# Nanobody changes against a Sharpea Hpt domain

The target was an Hpt domain-containing protein from Sharpea.

Target sequence: MKREDCILHGINYDDGVHRVVDNEELYQHFLKIFPQDPSYYELVNALASKKAEEAFQAAHKLKGVAANLSLDALYKPVCILVEELRRHDLSHIDQSFPPVKKAYVDIVDFITHSS

Starting nanobody, numbered sequentially along the chain: QVQLVESGGGLVQAGDSLRLSCAASGRPLSEYNVGWFRQALGKEREFVAVILYIAGFTYYTDSVKGRFTISRDNAKNTVYLQMNSLKPEDTAVYYCARWDPGNLLAPLRLSEIDYWGQGTQVTVSS

Modelled complex:
Amino acid sequence: MKREDCILHGINYDDGVHRVVDNEELYQHFLKIFPQDPSYYELVNALASKKAEEAFQAAHKLKGVAANLSLDALYKPVCILVEELRRHDLSHIDQSFPPVKKAYVDIVDFITHSS
Amino acid sequence: QVQLVESGGGLVQAGDSLRLSCAASGRPLSEYNVGWFRQALGKEREFVAVILYIAGFTYYTDSVKGRFTISRDNAKNTVYLQMNSLKPEDTAVYYCARWDPGNLLAPLRLSEIDYWGQGTQVTVSS
């Protein structure tokens, strides 16, 4: 994956490389395995079932992975959603979840179509 | 609630192999990131090998690549470190640890590790 393409898709590449102590090869491998992280699907399933604590735990894991990989476009909307779910407040999901879905899908599509 | 118990350490000659085991009670280790760390006398604890929750992805510190292999047996709730071609510089107390599956970077910043085993001594004589 090219640095410039990552940036266009909301991945703060330089910050991500710095977080792994400048090991660019390791960072590239972390990006490639990100679509296999189950947290997003766990979140979707928990929200569909209105299981607030499970949704919180899934969103919190997704936030951690997004932070560690510097997926800024995903991290920002996930932070908002996590704080609502921490309170077990499902009343704003129609506003707070779609930005998470869009960012997740955009990043995963980019990663899976890059070589 | 969680106990991590290392075993398999000992005194060996340079060039020998050892296999360390980390058996866990409580929740399955497959739900966590798990790693092996070591601390030589007078040095800071350092990561050796990691197996991630995400896809079972493994990575190693440079000095052990090609010699050490981390693996997981989910049926036994156990993680192993196979150490081949041991060198005197591998002499250390080896610790098993686990941490939150969302934290990919904890091995680089040890303060974010949740649970540590008590350690097992590995001594490699020349």

Every structure and effect reported here was computed, not measured.

## 1. Candidate p.Tyr53Leu/p.Leu108Gln

In the starting binder, the initial running best, CDR2 Tyr53 rested against target Pro38, and CDR3 Leu108 against target Val20 and Val21. The changes left the predicted hold on the target much looser. No reliable binding arrangement emerged. Losing a ring beside proline or putting an amide against two valines could each have been responsible.

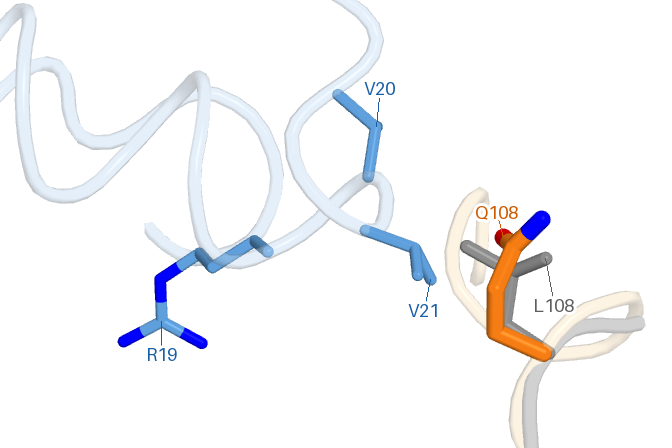
Binder p.Leu108Gln with target Arg19, Val20 and Val21 (old side chain gray, new orange, target blue). Dashes in these pictures mark polar contacts in a single prediction; the text counts only contacts that most of the models share.

## 2. Candidate p.Tyr59Arg/p.Leu108Arg

Binder Tyr59, in CDR2, contacted target Leu26 and Phe30, while Leu108 covered the valine pair. With both arginines in place, predicted binding was much weaker than for the running best. The binder could not be placed with confidence, plausibly because charges now faced hydrophobic surfaces.

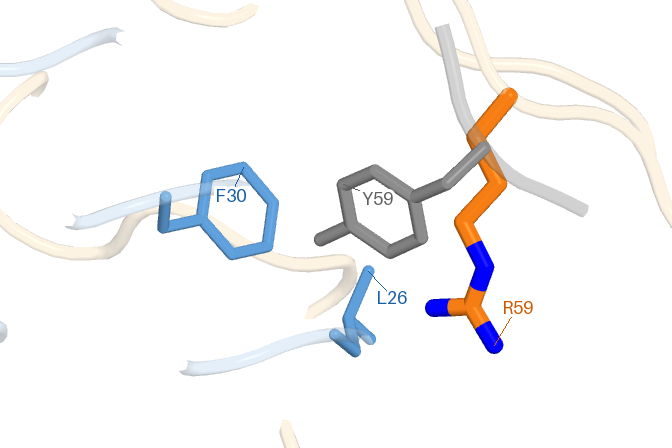
Binder p.Tyr59Arg with target Leu26 and Phe30.

## 3. Candidate p.Ala55Gly

Binder Ala55, in CDR2, touched target Gln36. Binding was evaluated for this change, which hurt it in the prediction. The modelled complex was uncertain. Glycine removes the side chain and frees the backbone, which may have loosened the loop.

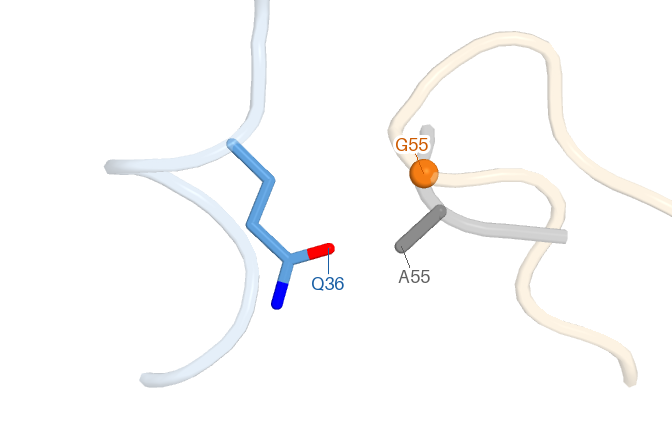
Binder p.Ala55Gly with target Gln36.

## 4. Candidate p.Tyr53Phe/p.Asn103Arg

Binder Tyr53 lay against target Pro38, and CDR3 Asn103 only grazed target Asn68. When these changes were introduced, predicted binding became much looser. With no dependable structure, the cost could not be divided between the missing hydroxyl and the long cationic side chain.

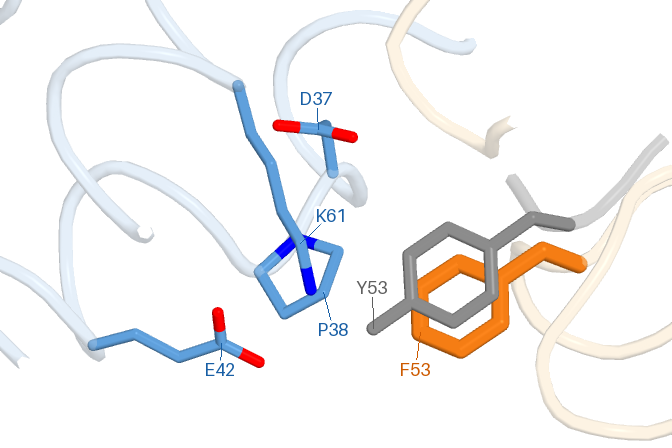
Binder p.Tyr53Phe with target Asp37, Pro38, Glu42 and Lys61.

## 5. Candidate p.Tyr53Arg/p.Gly102Val

Binder Tyr53 contacted target Pro38, and CDR3 Gly102 formed a backbone-to-backbone hydrogen bond with target Val65. The pair left the modelled hold looser than that of the running best.

Arg53 scarcely reached target Asp37 and Pro38, while Val102 met target Lys61 and Val65 without the hydrogen bond. Binder Ala55 lost target Gln36, and binder Leu105 lost its backbone bond to target Asn68. Either change might have shifted the loops.

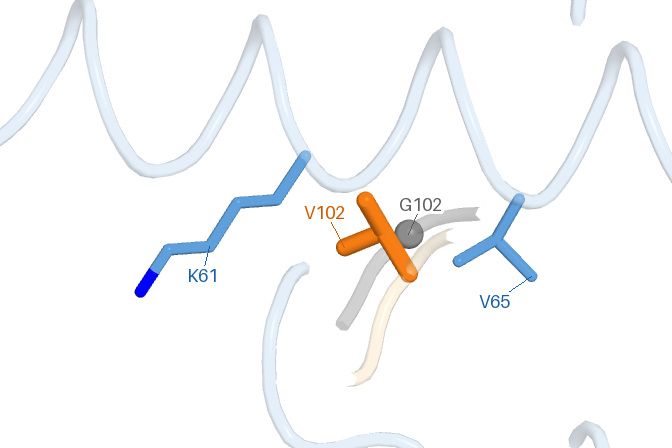
Binder p.Gly102Val with target Lys61 and Val65.

## 6. Candidate p.Leu104Phe

Binder Leu104, in CDR3, sat among target Phe30, Asn68 and Leu69, its backbone hydrogen-bonded to Asn68. With phenylalanine in place, predicted binding was weaker than for the running best.

The ring contacted target Phe30, Ile33 and Leu69, but the backbone bonds from binder positions 102 and 104 disappeared. New contacts elsewhere, including a hydrogen bond from binder Tyr53 to target Asp37, did not compensate. The ring was probably too large to keep CDR3 seated.

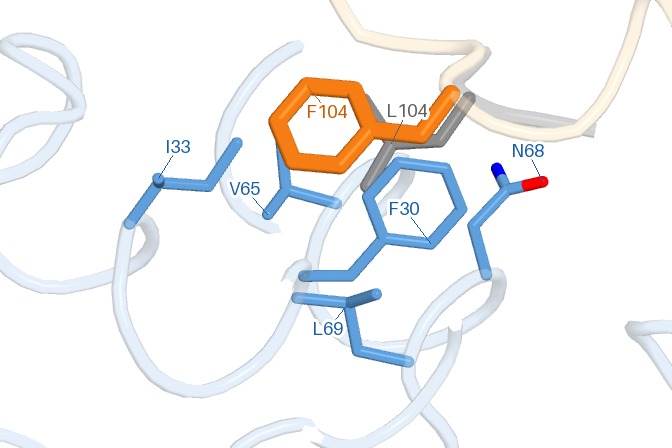
Binder p.Leu104Phe with target Phe30, Ile33, Val65, Asn68 and Leu69.

## 7. Candidate p.Val34Thr/p.Leu108Tyr

Binder Val34, in CDR1, had no persistent target contact, and Leu108 touched target Val20 and Val21. On evaluation, the pair helped predicted binding and became the running best.

Tyr108 kept both valines and reached target Leu26, while Thr34 remained outside the interface. Binder Tyr53 gained a hydrogen bond to target Lys61, and binder Leu104 gained target Val65. Broader hydrophobic coverage by the ring was a plausible cause, although neither change was tested alone.

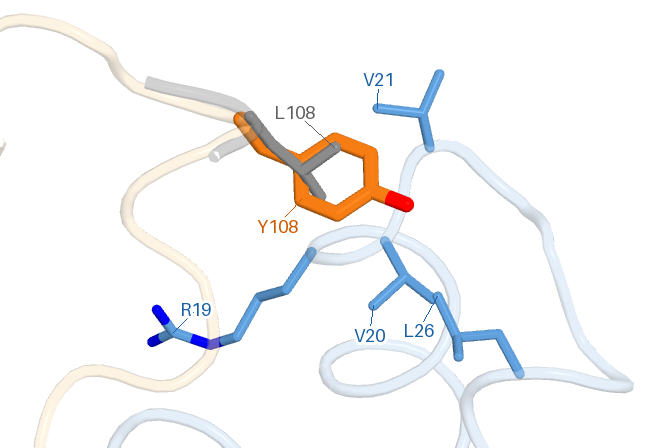
Binder p.Leu108Tyr with target Arg19, Val20, Val21 and Leu26.

## 8. Candidate p.Gly102Phe

Binder Gly102 was hydrogen-bonded to the backbone of target Val65. Introducing phenylalanine gave much looser predicted binding than the running best.

Phe102 touched target Asp37, Pro38, Lys61 and Val65 but lacked that bond. Binder Leu52, Tyr53 and Ile54 lost interactions with target Phe30, Glu42 and Val65, respectively, suggesting that the ring crowded CDR2.

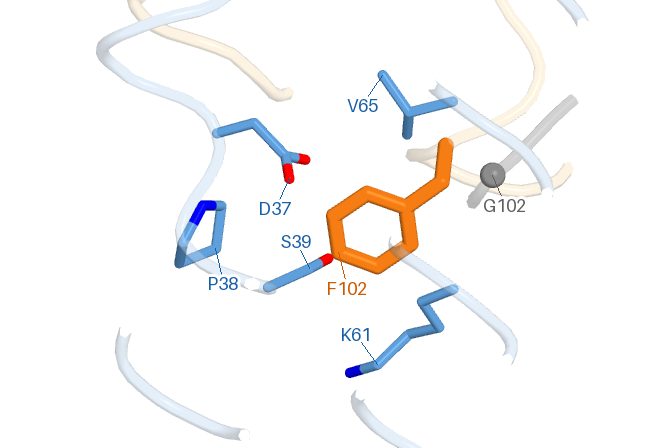
Binder p.Gly102Phe with target Asp37, Pro38, Ser39, Lys61 and Val65.

## 9. Candidate p.Leu52Phe

Binder Leu52, in CDR2, leaned on target Phe30. The change left the predicted hold much looser than that of the running best.

Phe52 retained Phe30, but binder Tyr59 and Leu105 lost it, and binder Leu104 lost target Val65. Tyr59 gained a hydrogen bond to target Asn23. The larger side chain apparently displaced its neighbours from a shared surface.

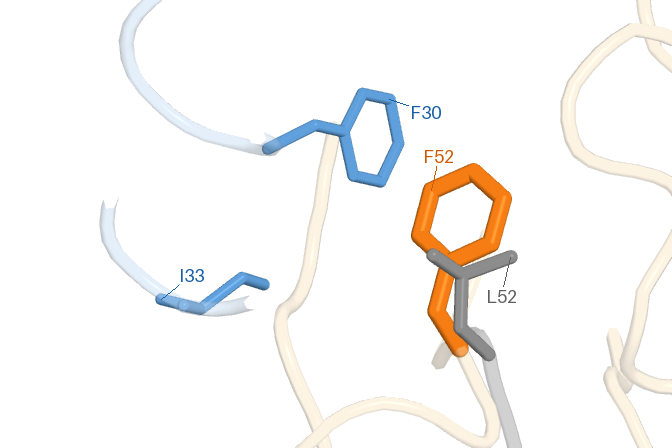
Binder p.Leu52Phe with target Phe30 and Ile33.

## 10. Candidate p.Asn103Asp/p.Leu105Phe

Binder Asn103 brushed target Asn68. Binder Leu105 contacted target Arg19, Phe30 and Asn68, with a backbone hydrogen bond to the last. With both changes in place, predicted binding was much weaker than for the running best. No trustworthy arrangement resulted. Crowding near Phe30 was possible, but the added charge could also have contributed.

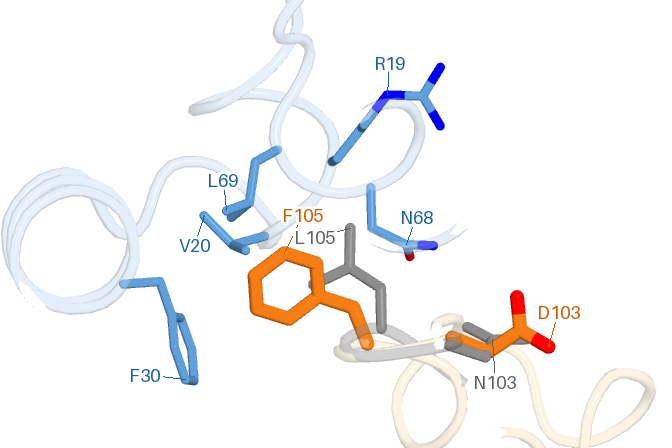
Binder p.Asn103Asp/p.Leu105Phe with target Arg19, Val20, Phe30, Asn68 and Leu69.

## 11. Candidate p.Ala55Glu

Binder Ala55 rested against target Gln36. On evaluation, glutamate neither helped nor hurt predicted binding appreciably, and it was not kept.

Glu55 only skimmed Gln36. Binder Tyr53 exchanged hydrogen bonds to target Glu42 and Lys61 for bonds to Asp37 and Ser39. Binder Leu52 lost target Phe30, while binder Leu105 gained target Val20. These shifts may have cancelled out.

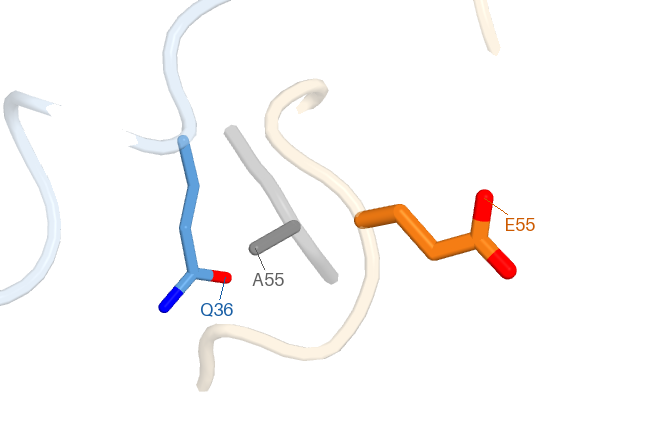
Binder p.Ala55Glu with target Gln36.

## 12. Candidate p.Leu104Ile

Binder Leu104 contacted target Phe30, Val65 and Leu69, and its backbone bonded to target Asn68. Introducing isoleucine gave tighter predicted binding, and this candidate became the running best.

Ile104 preserved those interactions and also nestled against Asn68, while binder Leu105 gained target Val20. Unlike phenylalanine, isoleucine changed shape without adding volume, which probably improved the fit.

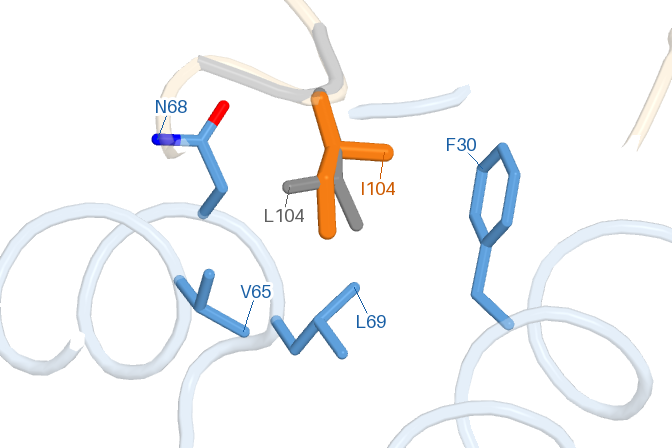
Binder p.Leu104Ile with target Phe30, Val65, Asn68 and Leu69.

## 13. Candidate p.Gly102Phe

Binder Gly102, now alongside Ile104, still bonded to the backbone of target Val65. In this background, phenylalanine left the modelled hold much looser than that of the running best.

Phe102 touched only target Lys61. Binder Pro101 lost Lys61, and Ile104 lost both target Val65 and its backbone bond to target Asn68. The rigid ring seemed to unseat CDR3.

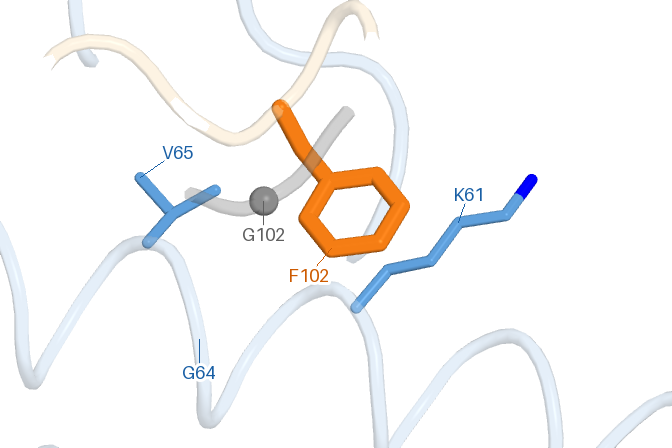
Binder p.Gly102Phe with target Lys61, Gly64 and Val65.

## 14. Candidate p.Gly102Glu

Binder Gly102 reached target Val65 through its backbone alone. With glutamate in place, predicted binding was stronger, and this candidate became the running best.

Glu102 lay against target Lys61 and Gly64, and its backbone bonded to target Asn68 instead. Binder Ile54, Pro101 and Leu105 lost target Val65, Lys61 and Val20, respectively. A flexible chain may have fitted where valine and phenylalanine did not. Its negative charge could also suit Lys61, although no salt bridge was identified.

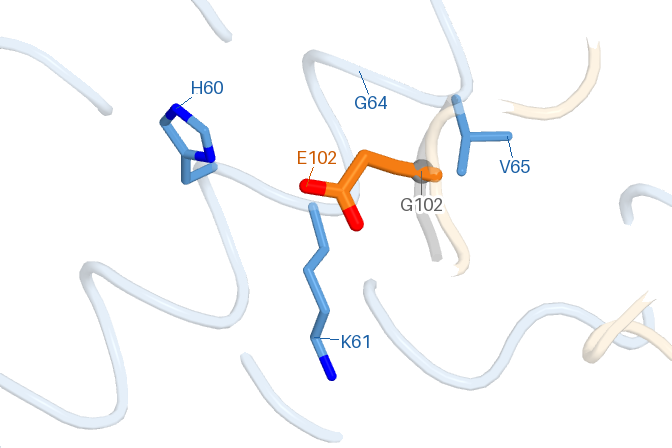
Binder p.Gly102Glu with target His60, Lys61, Gly64 and Val65.

## 15. Candidate p.Leu52Asp/p.Leu105Gln

Both binder leucines touched target Phe30, and Leu105 also engaged target Arg19 and Asn68. On evaluation, the pair greatly hurt predicted binding relative to the running best. The binder's placement was unresolved, consistent with polar groups being poor partners for Phe30, though the two effects were not separated.

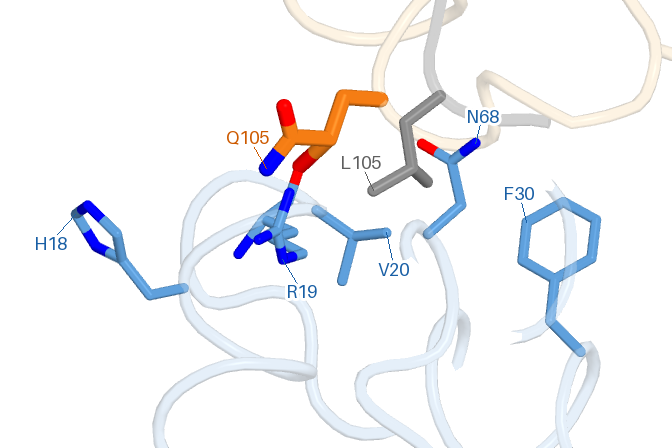
Binder p.Leu105Gln with target His18, Arg19, Val20, Phe30 and Asn68.

## Final design and target preferences

The best design overall was candidate 14, carrying p.Val34Thr/p.Gly102Glu/p.Leu104Ile/p.Leu108Tyr. Its interface was modelled with confidence, and its predicted binding was much stronger than that of the starting nanobody.

Final sequence: QVQLVESGGGLVQAGDSLRLSCAASGRPLSEYNTGWFRQALGKEREFVAVILYIAGFTYYTDSVKGRFTISRDNAKNTVYLQMNSLKPEDTAVYYCARWDPENILAPYRLSEIDYWGQGTQVTVSS

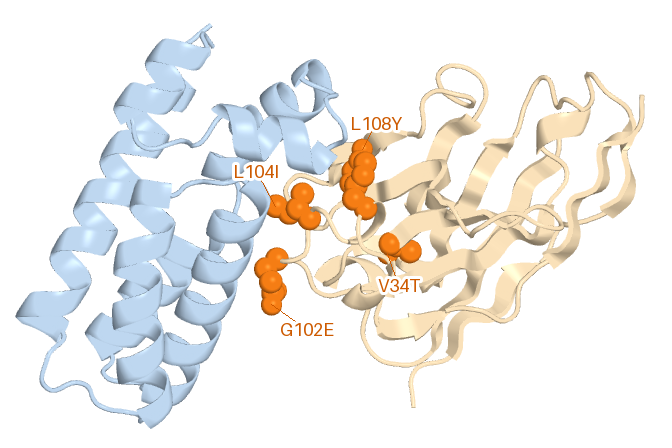
The final complex, with the target pale blue, the binder pale orange and changed side chains as orange spheres.

The predictions favored close hydrophobic packing around target Phe30, supplied by binder Leu52, Phe57, Tyr59, Ile104 and Leu105. The backbones of binder residues 102, 104 and 105 anchored CDR3 to target Asn68. Binder position 104 suited isoleucine, and position 102 suited a flexible, acidic side chain beside target Lys61. Tyrosine at binder position 108, covering target Val20 and Val21, was favored together with Thr34. Binder Tyr53 and Ile54 covered target Pro38 and Ile33, respectively, and position 55 accepted alanine or glutamate.

The predictions argued against phenylalanine at binder positions 52, 102 and 104, and against glycine at 55. Replacing Tyr53, altering Asn103, or putting polar or charged side chains at 52, 59, 105 or 108 was also disfavored, but only on evidence from paired changes.